The target was the ribosome hibernation protein YfiA from Vibrio, and the binder was a nanobody.

Target sequence (possibly one domain of the protein): MKLNITGKNIEITSAIRNHIESKFKKLEKWQTDIISCQTTFSEEPGKQMKFEAVIKVPKGQLIASAIHEDLYAAINEVEQKLERQLNKLQHKPDARRAEKPEVVEEE

Starting nanobody: QVQLVESGGGSVQAGGSLRLSCAASGQTSSIKSYGWFRQAPGKEREGVAALSIVYGLLYYADSVKGRFTVSLDNAKNTVYLQMNSLKPEDTALYYCAASVTGAGPLTRPADADYWGQGTQVTVSA

Structure prediction before any mutation:
């Protein structure tokens, strides 16, 4: 899985990179061929951090985001949202041959 | 109770360098992040560079990226702003700020819990 991690105007440490890589490795257990994963994080008003991920799979792409005071909590929530989306996609019948892949964001 | 005292401001020609210091005292173990801000005449105070102690993250505004470096001497409770390749548009009153509640880089004035008095930086053409 190709994982890209960027912070808006923020320099990223190896500790945060390792944490994101470790969490997102769990997504591979869903046996979906993950093509790429783009992650970004930024500081938000009210002393909060936002983390967002876009993953590309053969059938389309999945998007999740979260905002928390604790950046690691935001990362964990995004990973969990993506797991639920991948699990749903893995069990979905291939009845969409006439439809294009769609962006899925779990709320 | 945290006190912040800036120093190191002054006048310099364009292309020159200055190093600002911000000495923190009081309950410094409660500080989670520092931010450097600046305010030019007629403009709003803006975030320039910041450091999160909790995450070890560094922030730089687009206008200073590659020229300014923020660092922390934790033993001295002193944060620094190294300003290289200074331009006349860097002329401003520079403030140090600290947050004891927010763990991310301190980029917004509204998120600051403590402020220094400011130190003037003037860059002549």
């Amino acid at each position: 899985m190709k994982l890209n991690i960027t912070g808006k105007n923020i320099e990223i440490t190896s500790a945060i990179r390792n944490h994101i890589e470790s969490k997102f490795k769990k997504l591979e257990k869903w046996q979906t061929d993950i093509i790429s994963c783009q992650t970004t994080f930024s500081e938000e008003p009210g002393k909060q951090m936002k983390f967002e991920a876009v993953i590309k799979v053969p059938k389309g792409q999945l998007i999740a985001s979260a905002i928390h005071e604790d950046l690691y909590a935001a990362i964990n929530e995004v990973e969990q949202k993506l797991e639920r989306q991948l699990n749903k996609l893995q069990h979905k019948p291939d009845a969409r041959r006439a439809e294009k892949p769609e962006v899925v964001e779990e709320e | 109770q945290v006190q912040l005292v800036e120093s190191g401001g002054g006048s310099v020609q364009a292309g020159g360098s200055l190093r600002l210091s911000c000495a923190a005292s009081g309950q410094t173990s409660s500080i989670k992040s520092y931010g450097w801000f600046r305010q030019a005449p007629g403009k709003e105070r803006e975030g320039v560079a910041a450091l999160s102690i909790v995450y070890g993250l560094l922030y730089y505004a687009d206008s200073v990226k590659g020229r300014f470096t923020v660092s922390l001497d934790n033993a001295k409770n002193t944060v620094y702003l190294q300003m290289n390749s200074l331009k006349p548009e860097d002329t401003a009153l520079y403030y140090c700020a600290a947050s004891v509640t927010g763990a991310g880089p301190l980029t917004r004035p509204a998120d600051a819990d403590y402020w220094g008095q400011g130190t003037q930086v003037t860059v002549s053409a």

The site on YfiA combined a hydrophobic surface (Ile10, Ile16, Met49, Leu71, Tyr72) with two polar stretches, Asn9 to Glu11 and Glu43 to Lys47. The nanobody's CDR2 and adjoining framework met the first stretch, and its CDR3 met the second. Numbering is sequential along each chain and follows no antibody scheme.

All structures and binding outcomes here were computed predictions, not measurements. Each candidate carried mutations in the nanobody and was compared with the working design, the best one up to that point.

## Candidate 1: S99D and R108S

In CDR3, Ser99 grazed target Lys47, while Arg108 formed a salt bridge with target Glu43 and lay against Glu44 and Pro45. Following S99D and R108S, the nanobody was predicted to bind much more weakly. No reliable pose emerged. Removing a positive charge while adding a negative one may have suited these glutamates poorly.

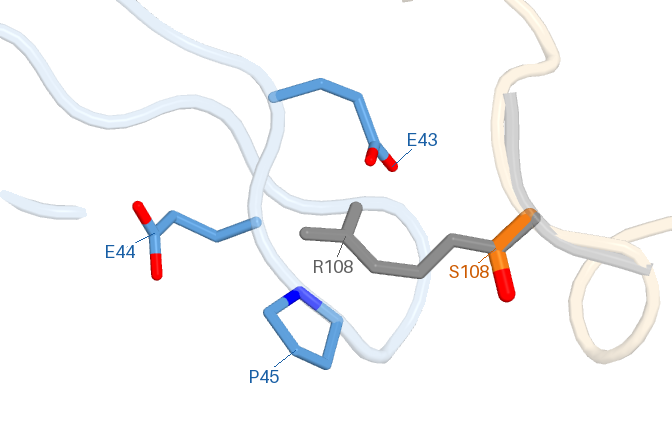
R108S (old side chain gray, new orange) is drawn on the earlier pose beside target Glu43, Glu44 and Pro45 (blue). Only one of the repeated predictions is pictured each time, with dashes for its possible hydrogen bonds; some don't hold up in repeat predictions, and the text doesn't count them.

## Candidate 2: Y55R and L58Y

In CDR2, Tyr55 rested on target Leu71 and Tyr72 and hydrogen-bonded to Asp70 and the Leu71 backbone. Leu58 paired with target Glu11, backbone to backbone. The mutations were a large predicted loss for binding. The complex could not be placed with confidence, perhaps because a flexible, charged arginine could not replace a ring that both packed and hydrogen-bonded.

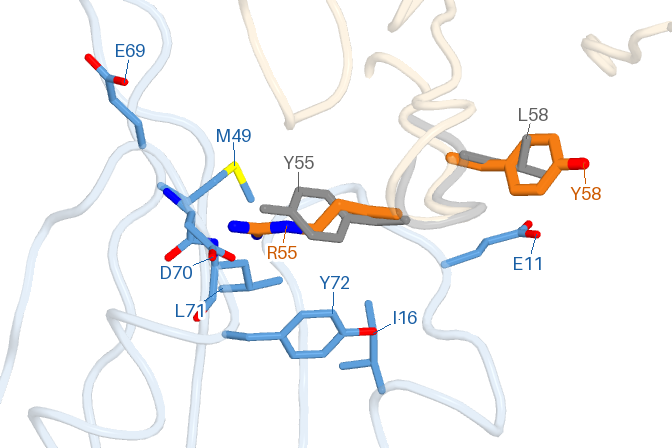
Y55R and L58Y are drawn on the earlier pose with target Glu11, Asp70, Leu71 and Tyr72.

## Candidate 3: L58K and D111N

Leu58 held the backbone pairing with target Glu11. In CDR3, Asp111 lay against target Lys47, close to the like charge of Glu43. The variant was predicted to be far better able to bind, and it became the working design.

Lys58 kept the pairing. Asn111 hydrogen-bonded to target Glu43 and to the backbone of Glu44, Gly46 and Lys47, although the nanobody's Thr101 stopped packing against Lys47. The neutral amide probably turned repulsion into hydrogen bonding, and lysine may have suited nearby Glu11, but the two effects were not separated.

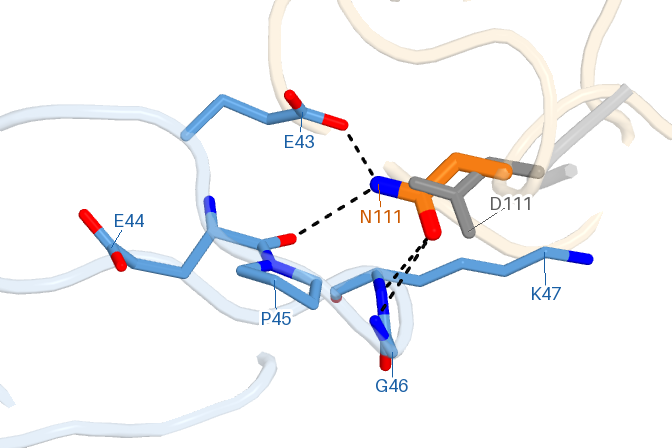
D111N is shown with target Glu43 through Lys47.

## Candidate 4: P105V and R108G

In CDR3, Pro105 had started out against target Met49, and Arg108 engaged target Glu43, Glu44 and Pro45. The computed binding verdict on P105V and R108G was a sharp decline. No dependable pose was found. Losing both a rigid proline and arginine's contacts may have left this version of the loop too loosely held.

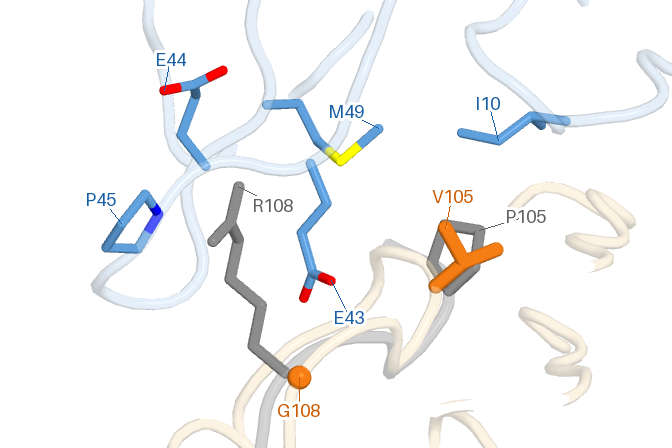
R108G and P105V are shown with target Ile10, Glu43, Pro45 and Met49.

## Candidate 5: Y55V and G104S

Tyr55 contacted target Ile16, Asp70, Leu71 and Tyr72, while Gly104 in CDR3 only brushed target Met49. Following Y55V and G104S, modelled binding was much weaker. The pose was uncertain. Valine lacks tyrosine's reach and hydroxyl, a plausible cause, though the serine could also have contributed.

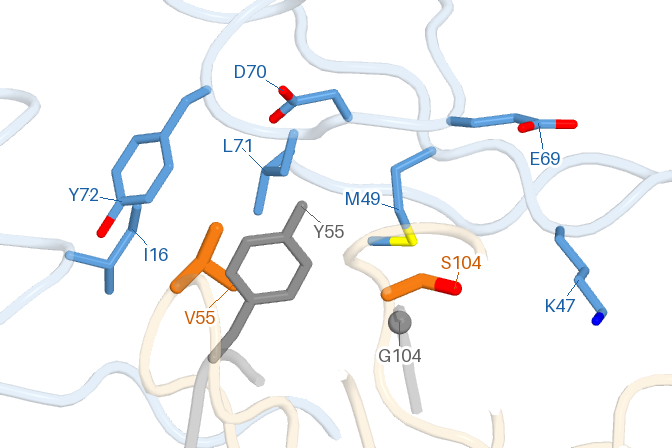
Y55V and G104S are shown with target Met49, Asp70, Leu71 and Tyr72.

## Candidate 6: L57F and N111Y

Leu57 in CDR2 sat against target Ile10 and Phe41, and Asn111 hydrogen-bonded along the target's Glu43 to Lys47 stretch. The pair was a major loss for predicted binding. No convincing pose resulted. Tyrosine was probably too bulky to reproduce the amide's bonds, and a rigid phenylalanine may have crowded the hydrophobic surface.

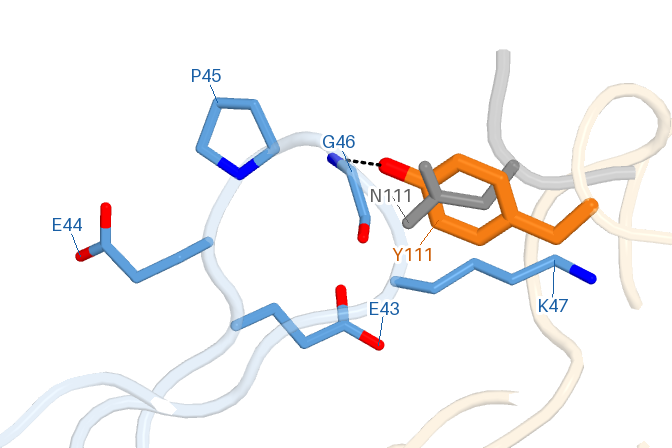
N111Y is shown with target Glu43 through Lys47.

## Candidate 7: L57M and G102H

Leu57 touched target Ile10 and Phe41, whereas Gly102 in CDR3 scarcely reached target Lys47. This variant was expected to be better able to bind, and both mutations were carried forward.

Met57 kept leucine's contacts and also reached target Ile16. His102 packed against target Glu43 and Lys47, hydrogen-bonding to the former and to the backbone of the latter. A pliable hydrophobic chain and a ring in previously unfilled space may each have helped.

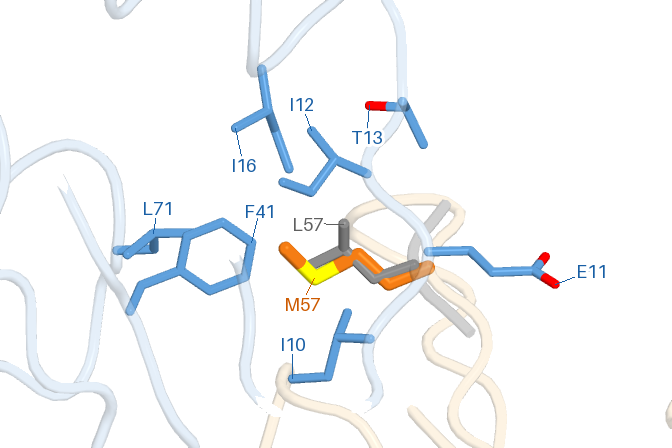
L57M is shown with target Ile10, Ile16, Phe41 and Leu71.

## Candidate 8: G56N and H102I

Gly56 in CDR2 lightly touched target Thr13, and His102 bonded to target Glu43 and Lys47. The predicted verdict on G56N and H102I was markedly worse binding. The nanobody had no well-defined pose. Branched isoleucine may have fitted poorly where a flat ring had lain, or the CDR2 turn may have needed glycine's flexibility.

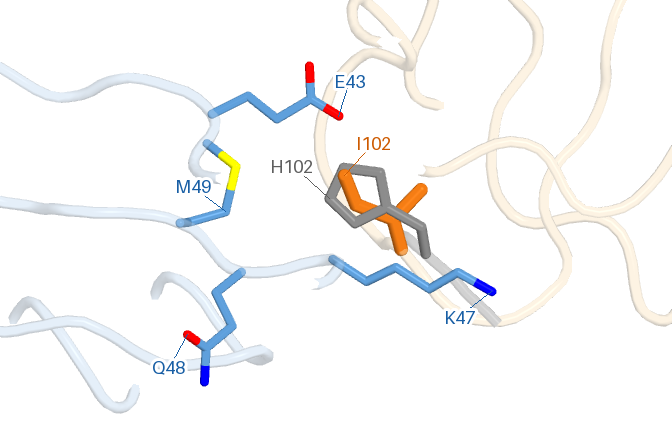
H102I is shown with target Glu43, Lys47, Gln48 and Met49.

## Candidate 9: T101G, H102Y, P105V and R108G

All these positions lay in CDR3. Thr101 hydrogen-bonded to target Lys47, His102 engaged Glu43 and Lys47, Pro105 now only skimmed Ile10 and Glu43, and Arg108 lay along Glu43 to Pro45. Following these mutations, the nanobody was predicted to bind more strongly, and this became the working design.

Tyr102 spread across target Glu43, Lys47, Gln48 and Met49, and Val105 packed against Ile10. Gly108 kept a backbone hydrogen bond to Glu43, while Gly101 gave up the bond to Lys47. Elsewhere, the nanobody's Tyr55 traded target Ile16 for Met49, and its Met57 and Thr107 lost packing on Phe41 and Glu43, respectively.

P105V and R108G had fared badly in candidate 4, so their effect evidently depended on the surrounding residues. The tyrosine ring may have supplied support that the loop had lacked then.

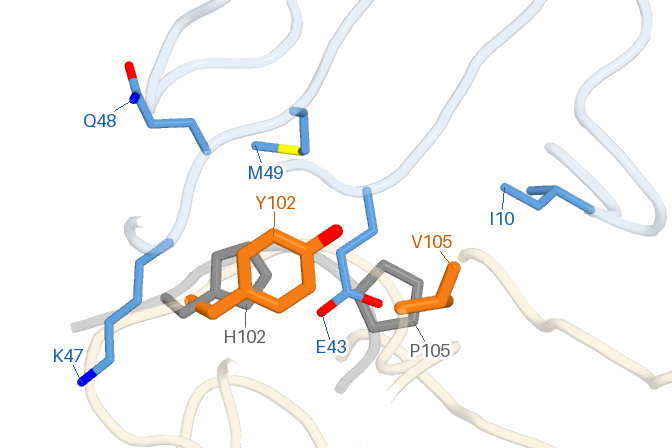
H102Y and P105V are shown with target Ile10, Glu43, Lys47, Gln48 and Met49.

## Candidate 10: K58L and G101T

Lys58 paired with the backbone of target Glu11, and Gly101 made only marginal contact with target Lys47. Restoring the original residues was a computed loss for binding. Leu58 kept the pairing and Thr101 regained its hydrogen bond, so the contacts did not explain the decline. Loss of a positive charge near Glu11 was one possibility.

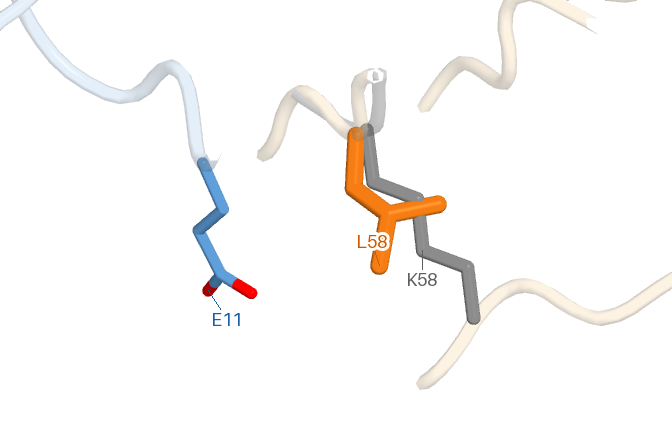
K58L is shown with target Glu11.

## Candidate 11: Y55R, K58S, S99L and G101L

Tyr55 contacted target Met49, Asp70, Leu71 and Tyr72, and Lys58 paired with target Glu11. Ser99 and Gly101 lay at the fringe of target Lys47. The variant was predicted to be much less able to bind. No trustworthy pose was obtained. Y55R, shared with candidate 2, was a likely contributor, though the new leucines could also have crowded CDR3.

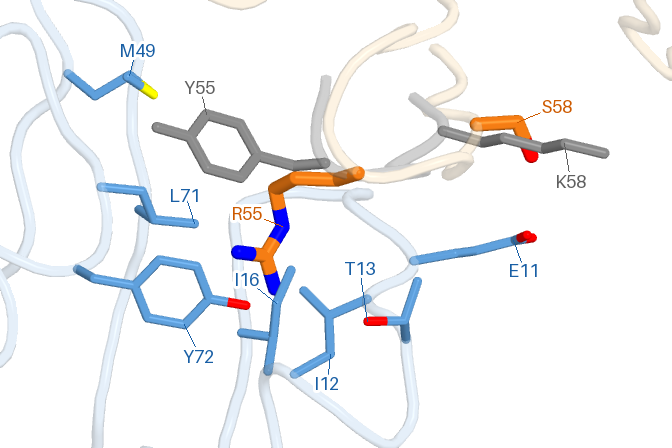
Y55R and K58S are drawn on the earlier pose with target Glu11, Met49, Leu71 and Tyr72.

## Candidate 12: Y34F and V54P

Neither Tyr34 in CDR1 nor Val54 in CDR2 touched the target consistently. The modelled verdict was that binding held about steady, and the working design was retained. The new residues also stayed clear of the target, which probably explained the tolerance, although the nanobody's Tyr59 lost its packing on target Ile10.

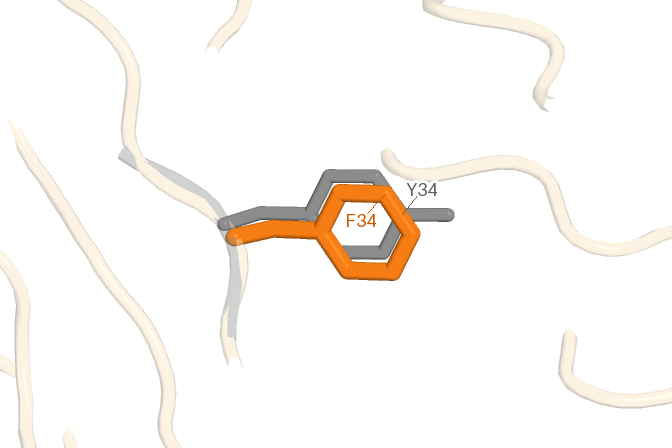
Y34F is shown, with no target residue near enough to draw.

## Candidate 13: Y55F, K58P, G104P and N111S

Tyr55 hydrogen-bonded to target Asp70 and Leu71, Lys58 paired with Glu11, Gly104 grazed Met49, and Asn111 bonded to Glu43, Glu44 and Lys47. Following these mutations, predicted binding fell steeply. The pose was unresolved, and several causes were plausible. Phenylalanine lacks the hydroxyl, proline lacks the backbone NH used in strand pairing, and serine is shorter than asparagine.

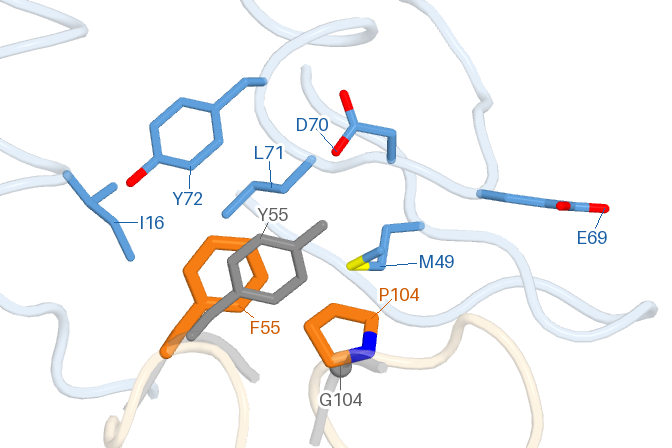
Y55F and G104P are drawn on the earlier pose with target Met49, Asp70, Leu71 and Tyr72.

## Candidate 14: Y102D, L106F, G108D and D113T

In CDR3, Tyr102 covered target Glu43 and Lys47 to Met49. Leu106 brushed target Glu43, Gly108 bonded to it through the backbone, and Asp113 formed a salt bridge with target Lys47. The set was a heavy predicted loss for binding. No credible pose was found. The mutations removed a ring and a salt bridge, and the new aspartates may have been repelled by Glu43.

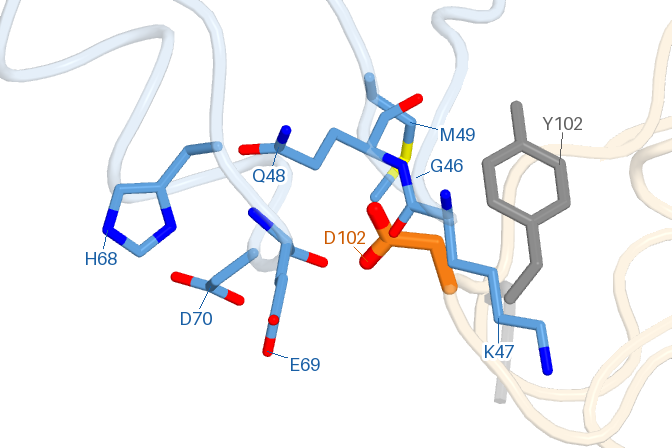
Y102D is drawn on the earlier pose with target Lys47, Gln48, Met49 and Glu69.

## Candidate 15: Y102Q and T107E

Tyr102 lay across target Glu43 and Lys47 to Met49, and its CDR3 neighbor Thr107 hydrogen-bonded to Glu43 through both side chain and backbone. The variant was expected to be far less able to bind. Its placement was unreliable. Glutamine offered less packing surface, and glutamate probably brought back the kind of repulsion relieved in candidate 3.

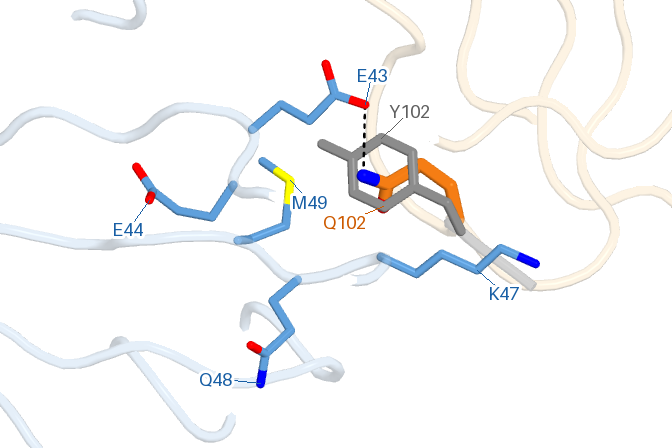
Y102Q is shown with target Glu43, Lys47, Gln48 and Met49.

## Candidate 16: Y34F and A110S

Tyr34 in CDR1 and Ala110 in CDR3 made no lasting contact with the target. The predicted verdict was essentially unchanged binding, and neither mutation was adopted. Phe34 and Ser110 likewise stayed off the interface, where removing or adding a hydroxyl presumably mattered little.

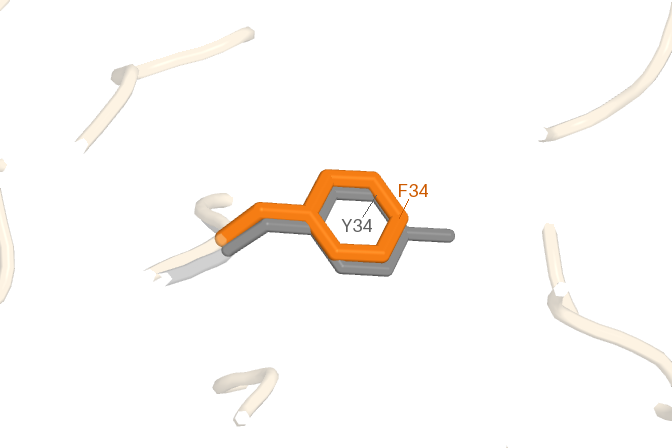
Y34F is shown without target residues, none being close enough to draw.

## Candidate 17: K58L and G104Y

Lys58 paired with target Glu11, and Gly104 lay at the edge of target Met49. Following K58L and G104Y, the nanobody was predicted to bind more weakly.

Leu58 kept the pairing. Tyr104 packed against Met49, but the nanobody's Tyr55 and Tyr102 both lost that contact. Its Tyr59 also left target Ile10, while Met57 regained target Phe41. The new ring seemed to displace existing packing, although K58L, shared with candidate 10, could also have accounted for the decline.

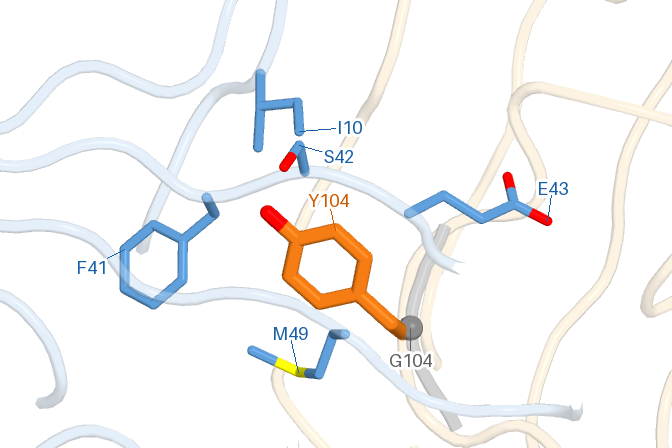
G104Y is shown with target Ile10, Phe41, Glu43 and Met49.

## The final design

Candidate 9 was the best design overall, with a confidently modelled interface and far better predicted binding than the starting nanobody. Relative to the start, it carried L57M, L58K, T101G, G102Y, P105V, R108G and D111N.

Final sequence: QVQLVESGGGSVQAGGSLRLSCAASGQTSSIKSYGWFRQAPGKEREGVAALSIVYGMKYYADSVKGRFTVSLDNAKNTVYLQMNSLKPEDTALYYCAASVGYAGVLTGPANADYWGQGTQVTVSA

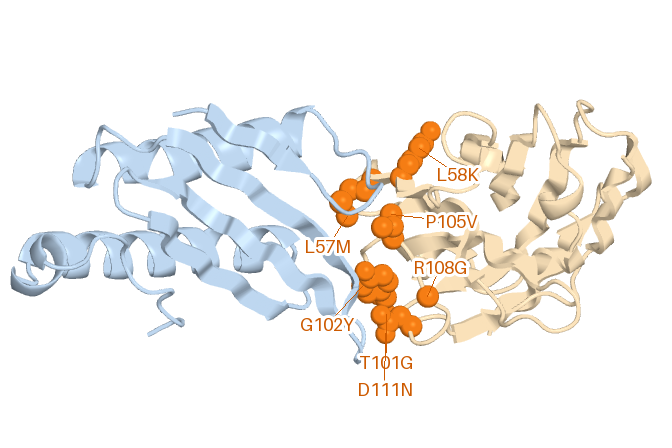
The final complex is shown with the target in pale blue, the nanobody in pale orange and the side chains that differ from the start as orange spheres.

## What the target favored

Mutations were always tested in groups, so preferences at single positions remained inferences. On the target's hydrophobic surface, the predictions favored Tyr55, with its ring against Met49, Leu71 and Tyr72 and a hydrogen bond to Asp70. They also favored a flexible aliphatic residue at 57, where methionine reached target Ile10, Ile12, Ile16 and Leu71, and accommodated valine at 105 against Ile10. The nanobody's Lys58 and Tyr60 paired with the backbone of target Glu11 and Asn9, supported by Tyr59 and Asp62. Lysine appeared preferable to leucine at 58.

Along the target's Glu43 to Lys47 stretch, the predictions favored a flat ring at 102, neutral hydrogen-bonding side chains at 107 and 111 (threonine and asparagine), and Asp113 opposite Lys47. In the final loop, glycine sufficed at 101 and 108.

The changes to avoid, on these predictions, were acidic side chains near target Glu43, replacement of Tyr55 or Asn111, non-aromatic substitutes for the ring at 102, proline in the backbone pairing at 58, and probably extra bulk at 104.